# Mutating a minibinder against bacterial dihydroxy-acid dehydratase

Target, bacterial dihydroxy-acid dehydratase: MELRSDAVKKGLARAPHRSLLKADGLTDEELERPLVAVVSAQNEVIPGHLHLQQIADAVKAGVRMAGGTPLQINTIGVCDGIAMNHEGMHYSLVSREVIADSVECAIQGHQFDAMVLIPSCDKIVPGMLIAAARLNMRLR

Starting binder: FPVYILEQNDDGTYEIKPFDDDDEDEDERQERIVIEEKNGELIVRLYEREGDEYKLKKEQKMPLN

Backbone model:
């Protein structure tokens, strides 16, 4: 079966790429499986996001159980409660486009085979969903 | 390009579901990945469809700390 991620992990010309992926802790067996991006907005600024790493770890375990190899990528996040009522609020809406672009770049640049979105707050979820729509359009 | 999303079920567990899958097609899946928070742990379970029911195939417990 041909995978998108074969572009970074299969063949003689990709030995340097495989070496970098193994430096991330992946084994040869894990490289044979689909690479699945686990997309998390974990950070220390947004109180509801402090525990998202434990959720991401559980999602990665689930991906492994289903036969994929998970790798986490993170997005930024702006807390509306901290940004409101001052200059910072201008950046809350702007962050949606930044999130969408960053997810798309990470997925396309590393040629992931699939992704799992871990939703969080109102602005981060739309950014993730914009990335999902863009990837579906470009990969069809 | 497959996109999945973590959603919360009515019973409070979390589940990795296909992104564009609406409610009417959820019962057609061959596998389900369900995450339960219980007793300070996250419990990750893989179910596989056999006929009209899903049977537990794999389970892993993880600390919530």
């Amino acid at each position: 079966m041909e995978l998108r991620s074969d572009a970074v992990k299969k063949g003689l010309a990709r030995a340097p790429h495989r070496s970098l992926l193994k430096a991330d802790g992946l084994t040869d067996e894990e490289l044979e499986r689909p690479l699945v991006a686990v997309v998390s907005a974990q950070n220390e600024v947004i109180p509801g996001h402090l525990h998202l790493q434990q959720i991401a770890d559980a999602v990665k375990a689930g991906v492994r159980m289903a036969g994929g190899t998970p790798l986490q990528i993170n997005t930024i996040g702006v807390c509306d409660g901290i940004a409101m009522n001052h200059e910072g609020m201008h950046y809350s809406l702007v962050s949606r486009e930044v999130i969408a672009d960053s997810v798309e770049c990470a997925i396309q640049g590393h040629q992931f085979d699939a992704m799992v979105l871990i939703p969080s707050c109102d602005k981060i979820v739309p950014g993730m969903l914009i990335a999902a729509a863009r990837l579906n359009m470009r990969l069809r | 390009f497959p996109v999945y999303i973590l959603e919360q079920n009515d019973d409070g567990t979390y589940e990795i579901k296909p992104f564009d899958d609406d409610d009417e097609d959820e019962d057609e899946r061959q596998e389900r990945i369900v995450i339960e928070e219980k007793n300070g742990e996250l419990i990750v379970r893989l179910y596989e469809r056999e006929g009209d029911e899903y049977k537990l195939k794999k389970e892993q417990k993880m600390p919530l700390n």

All structures and binding outcomes here are predicted from computer models, and none is measured.

## Design 1: I33F, M62W

The I33F, M62W variant is predicted to bind far worse than the starting binder. In the binder's third strand, Phe33 reaches beyond target Gly62 to Met65 and Ala66. In the fifth, Trp62 trades methionine's contacts with target Asp57 and Ala58 for Ala61. Binder Val44 and Leu46 also lose contacts with this helix, suggesting that the added bulk unseats the sheet.

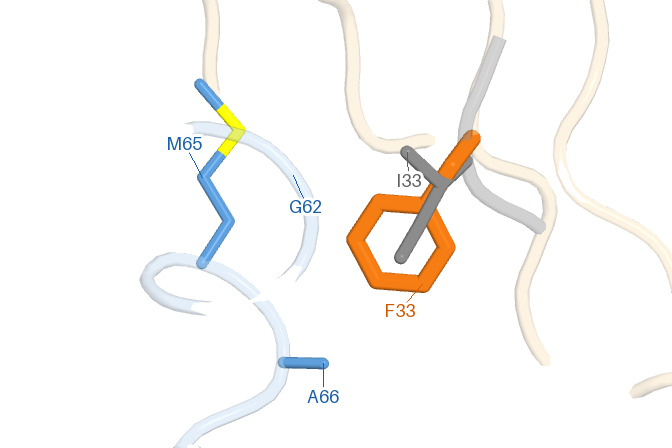
I33F beside target Gly62, Met65 and Ala66, with the old side chain gray, the new one orange and target residues blue. Only one of the repeated predictions is pictured each time, with dashes for its possible hydrogen bonds; the text follows the consensus of the predictions, so the two can differ.

## Design 2: V3W, Y4M, I33L

Together, V3W, Y4M and I33L bring essentially no predicted change from the parent. In the binder's first strand, Trp3 adds target Leu129 to valine's contacts, while binder Phe19 loses Leu129 and Ala132, so one ring may simply replace another. Met4 keeps the backbone hydrogen bonds to target Met115 and Leu117, and Leu33 still meets target Gly62. The parent stays.

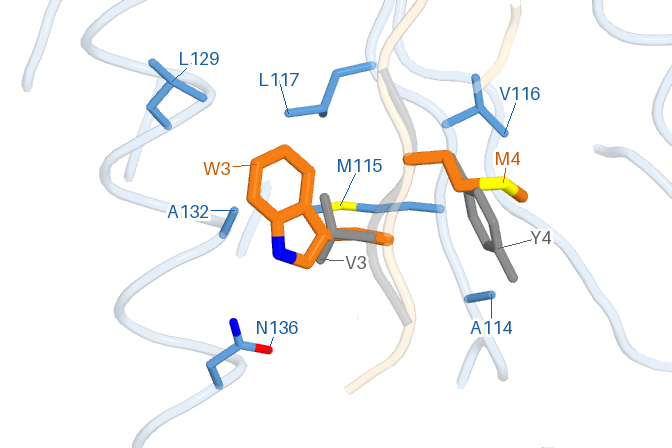
V3W and Y4M with target Ala114 to Leu117, Leu129 and Ala132.

## Design 3: L6W, I16L

With L6W and I16L, the binder is expected to associate less readily than the parent. Trp6 keeps leucine's contacts and adds target Ile55 and Ile118, while Leu16, in the second strand, meets target Val59 and Val116 as isoleucine did. Binder Leu64 loses its backbone hydrogen bond to target Gln54, perhaps because the large indole shifts the fit.

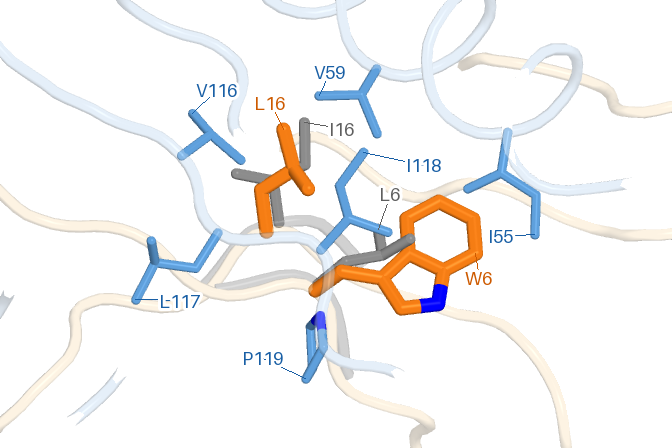
L6W and I16L near target Ile55, Val59 and Val116 to Pro119.

## Design 4: I33H, V44Y, N65H

Carrying I33H, V44Y and N65H, the binder is predicted to attach far less firmly. The more polar His33 loses target Gly62. Tyr44, in the fourth strand, keeps target Met65 but exchanges Ala58 and Ala61 for Gly62, and binder Lys58 loses its hydrogen bond to the Met65 backbone. Binder position 65 only grazes the target either way, so the other two mutations are likelier culprits.

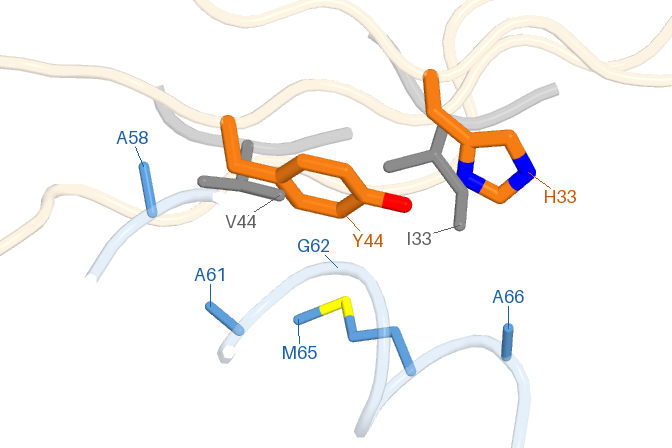
V44Y and I33H against target Ala58, Ala61, Gly62, Met65 and Ala66.

## Design 5: F1S, Y4F

For F1S with Y4F, the computed verdict is improved binding. The binder's terminal Phe1 lay among target Arg4, Ile107, Asp113 to Met115, Leu135 and Leu139. Ser1 gives all that up for a hydrogen bond to the Asp113 backbone. Phe4 keeps tyrosine's strand pairing and contact with target Val116, and binder Leu6 gains target Ile118. A small terminus may let the strand settle, or shedding the hydroxyl at position 4 may help. This becomes the parent.

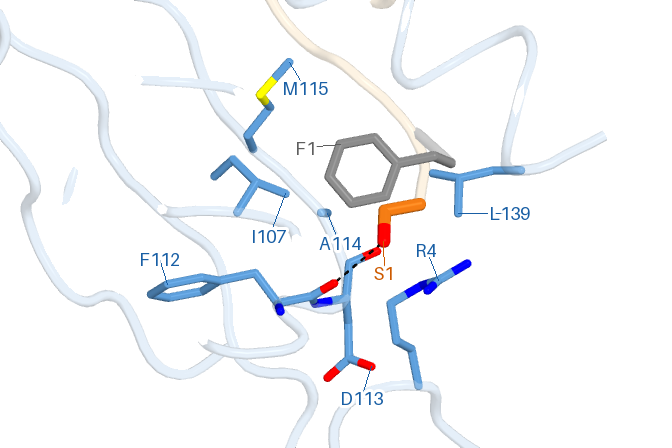
F1S with target Arg4, Ile107, Phe112 to Met115 and Leu139.

## Design 6: P2N, E31I, E48R

The P2N, E31I, E48R variant is predicted to bind better than the parent. Asn2 keeps proline's contacts with target Ala114 and Met115, adds Leu139, and hydrogen-bonds to the Asp113 backbone, while binder Ser1 now bonds to target Asn136. Binder Val3 and Ile16 lose target Leu117 and Val59, respectively. Neither Ile31 nor Arg48 makes lasting contact, which points to Asn2, although removing two negative charges could matter too. All three mutations join the parent.

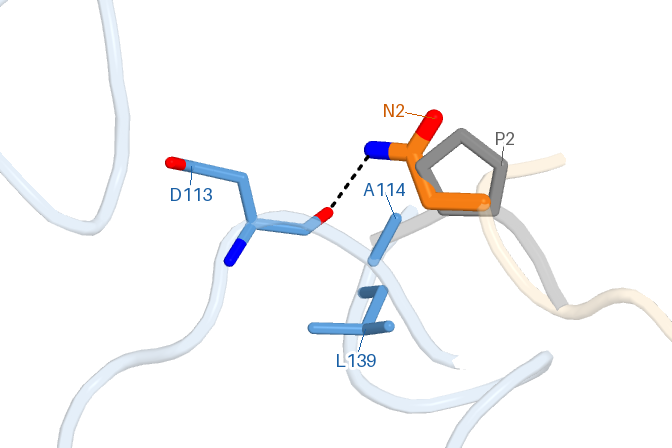
P2N beside target Asp113, Ala114 and Leu139.

## Design 7: I16F, E50D, P63K

The set I16F, E50D and P63K amounts to no appreciable predicted change. Phe16 extends from target Val116 to Val59, Gly62 and Val63, while Asp50 and Lys63 stay clear of the target. The ring seems to fit, but with no evident benefit, and the parent is kept.

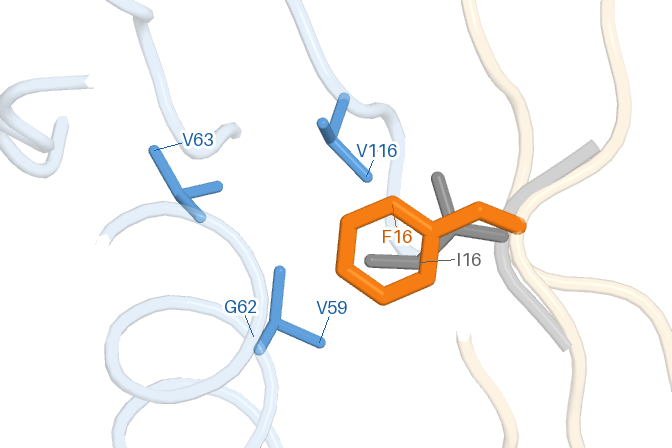
I16F among target Val59, Gly62, Val63 and Val116.

## Design 8: V3A, I35E, L64F

With V3A, I35E and L64F, predicted association is far poorer than the parent's. The binder cannot be placed reliably, so only the old contacts offer clues. Binder Val3 lay against target Met115, Ala132, Asn136 and Leu139, Ile35 against Ala58 and Val59, and Leu64 against Gln54. Alanine would cover less of its patch, and glutamate would press a charge onto a nonpolar surface.

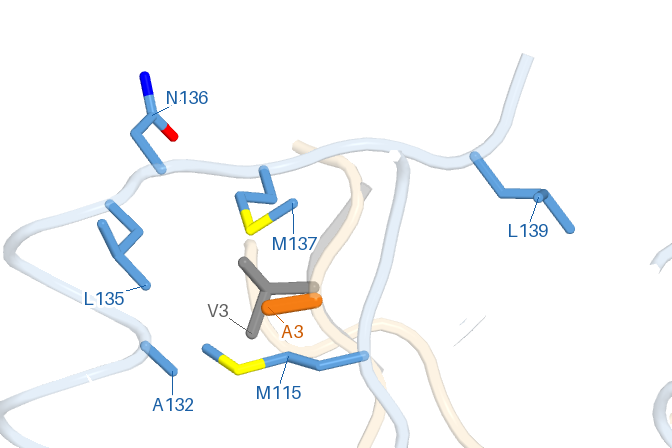
V3A with target Met115, Ala132, Leu135 to Met137 and Leu139.

## Design 9: V44L, M62E

Carrying V44L and M62E, the binder is expected to hold far less firmly. Leu44 retains valine's partners, but Glu62 leaves target Asp57 and Ala58 for Ala61, and binder Leu42 loses target Gln54. Repulsion from Asp57 is plausible, though the neutral Trp62 shifted the same way, so methionine's slim, flexible shape may be what matters.

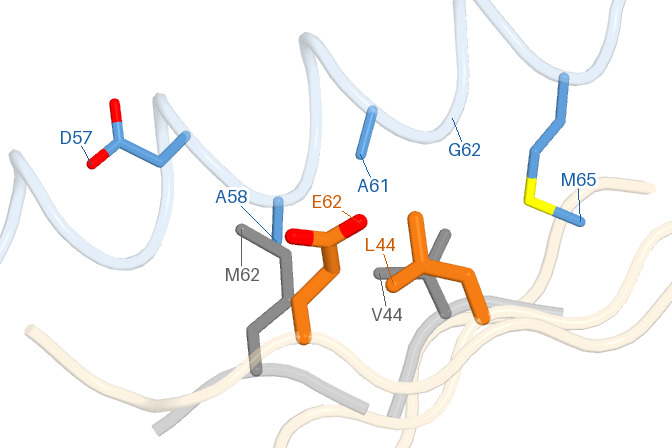
V44L and M62E along target Asp57, Ala58, Ala61, Gly62 and Met65.

## Design 10: V44D, L46A, K58E

The predicted verdict on V44D, L46A and K58E is weaker binding. Asp44 hydrogen-bonds to the target Gly62 backbone but loses Ala61, and the shorter Ala46 loses target Ala66. Glu58 cannot donate lysine's hydrogen bond to the target Met65 backbone. Neighboring binder residues pick up contacts, apparently too little to offset placing acids on a largely nonpolar helix face.

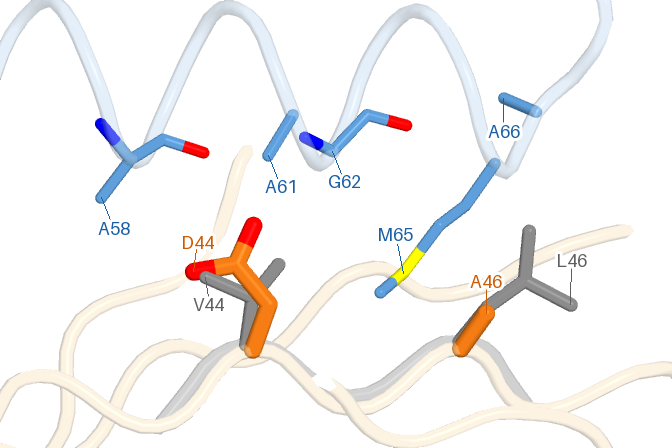
V44D and L46A facing target Ala58, Ala61, Gly62, Met65 and Ala66.

## Design 11: V3Y, I35K, K58I

The V3Y, I35K, K58I variant is predicted to bind far worse, and no dependable arrangement of the complex emerges. Ile58 forfeits the side-chain hydrogen bond to target Met65, and Lys35 would bring a charge to target Ala58 and Val59. An earlier parent tolerated tryptophan at binder position 3, so the size of Tyr3 is a weaker suspect. Position 35 stands out, since designs with either charge there lose their placement, though both also mutate Val3.

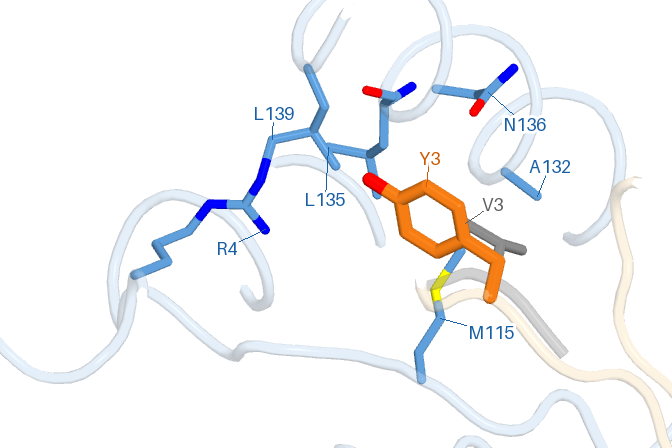
V3Y with target Arg4, Met115, Ala132, Leu135, Asn136 and Leu139.

## Design 12: S1G, I16R

S1G with I16R is a predicted step back from the parent. Gly1 loses serine's hydrogen bond to target Asn136. Arg16 still touches target Val116, but probably suits those nonpolar surroundings less well than isoleucine. A new salt bridge between binder Asp23 and target Arg140 does not make up the difference.

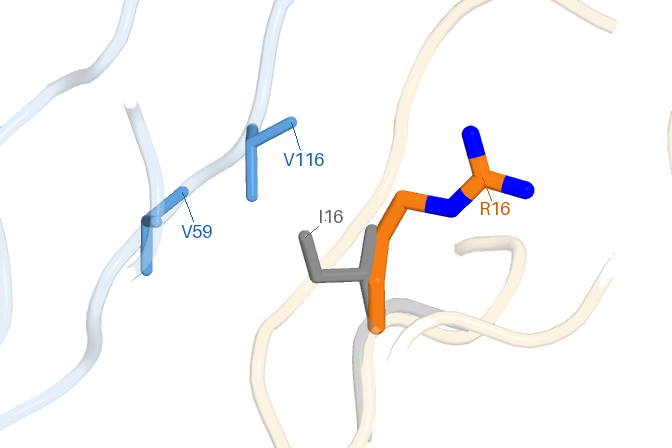
I16R near target Val59 and Val116.

## Design 13: N2D, F4Y, L6F

With N2D, F4Y and L6F, the binder is computed to associate less readily. Asp2 loses the hydrogen bond to the target Asp113 backbone, as expected when an amide donor becomes a carboxylate. Tyr4 keeps phenylalanine's contacts, and Phe6 adds target Ile55. As with Trp6, a ring reaching Ile55 accompanies a poorer result, though its own effect is not isolated.

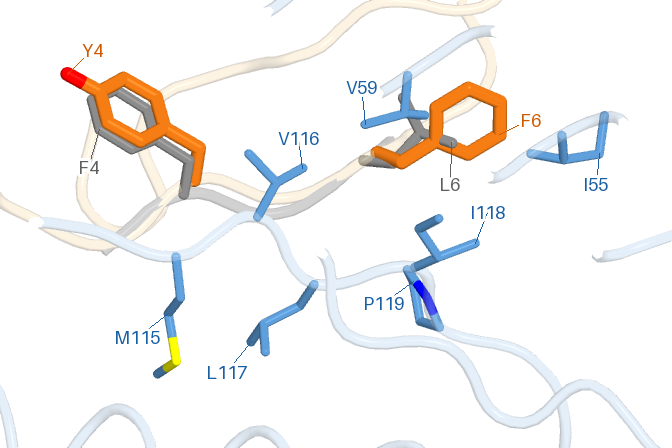
L6F and F4Y with target Ile55, Val59 and Met115 to Pro119.

## Design 14: S1Y, I5F

Carrying S1Y and I5F, the binder is predicted to attach far less firmly. Tyr1 gives up target Asn136 to reach Arg4, Ile107, Leu135 and Leu139, and hydrogen-bonds to Gln108. Phe5 keeps target Leu117 and Pro119 and adds Leu129 and Ala132. Binder Asn2, however, loses its bond to the target Asp113 backbone, suggesting that the rings gain their contacts by straining the first strand.

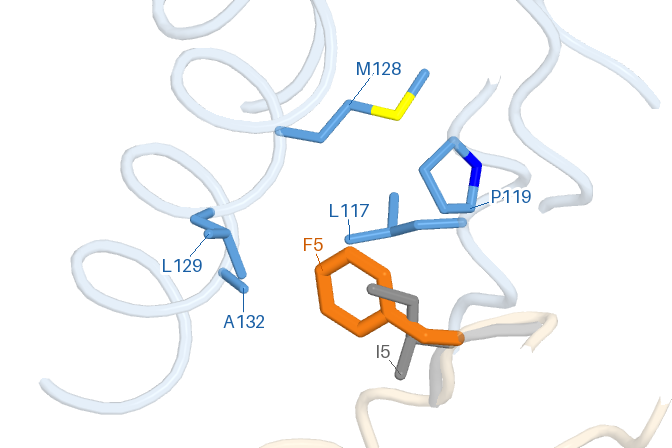
I5F among target Leu117, Pro119, Met128, Leu129 and Ala132.

## Design 15: F4V, I5T, K58R

For F4V, I5T and K58R, the modelled verdict is worse binding. Val4 preserves the strand pairing and still meets target Val116, but the smaller, polar Thr5 loses target Pro119. Arg58 touches target Met65 without reproducing lysine's hydrogen bond. Thinner nonpolar cover and the missing bond could both contribute.

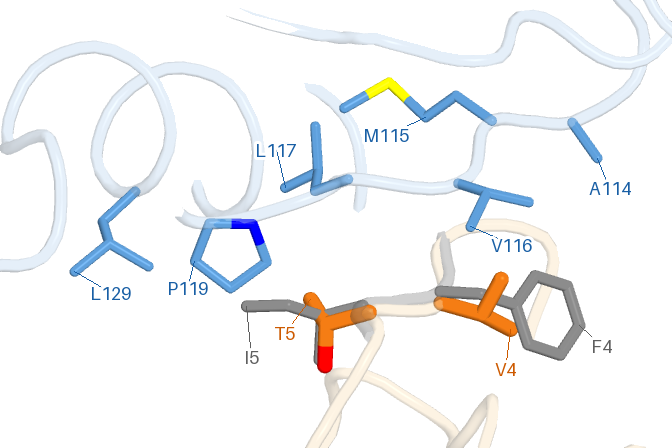
F4V and I5T with target Ala114 to Leu117, Pro119 and Leu129.

## Design 16: S1F, N2R

The S1F, N2R variant is predicted to bind worse than the parent. Phe1 returns to its old site around target Ile107 and Leu135, giving up the bond to Asn136. Arg2 pairs through its backbone with target Asp113 and Met115, but loses asparagine's side-chain hydrogen bond and its contacts with Ala114 and Leu139. Again, filling this site with a ring appears not to repay the polar contacts lost.

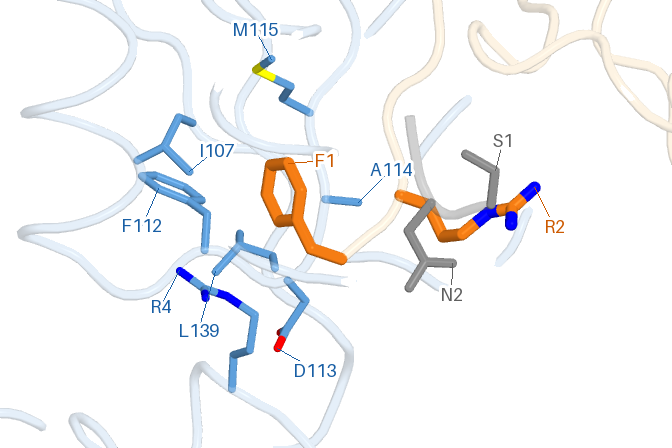
S1F and N2R, with the old binder overlaid on the new pose, beside target Arg4, Ile107, Phe112 to Met115 and Leu139.

## What the target wants from a binder

The best overall is design 6, which carries F1S, P2N, Y4F, E31I and E48R. It is predicted to bind far better than the starting binder, with a confidently modelled interface.

Final binder: SNVFILEQNDDGTYEIKPFDDDDEDEDERQIRIVIEEKNGELIVRLYRREGDEYKLKKEQKMPLN

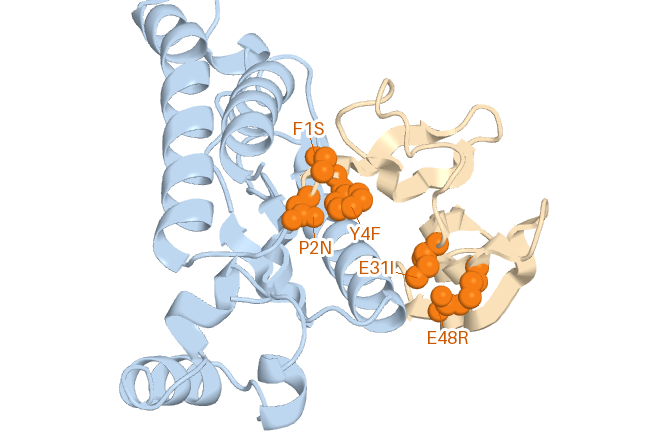
The final complex, with the target pale blue, the binder pale orange and side chains that differ from the start as orange spheres.

The predictions favor a first strand that pairs with the target backbone at Met115 and Leu117. At its tip they favor small polar side chains, with binder Ser1 bonding to target Asn136 and Asn2 to the Asp113 backbone. The strand itself is best kept nonpolar, with Val3, Phe4, Ile5 and Leu6. Nearby, binder position 16 accepts isoleucine or phenylalanine, and Phe19 covers target Leu129 and Ala132.

Against the target helix from Gln54 to Ala66, they favor modest aliphatic side chains: binder Ile33, Ile35, Leu42, Val44 and Leu46, with flexible Met62. Binder Lys58 and Leu64 add hydrogen bonds at either end, to the target Met65 backbone and to Gln54.

The predictions argue against rings at binder positions 1, 5, 6, 33, 44 and 62, charges at 2, 16, 35, 44 and 62, and replacing Lys58. Every design combines mutations, so these preferences remain inferences, but extra contacts from a larger side chain never come with a better predicted outcome unless polar contacts at the strand tip improve too.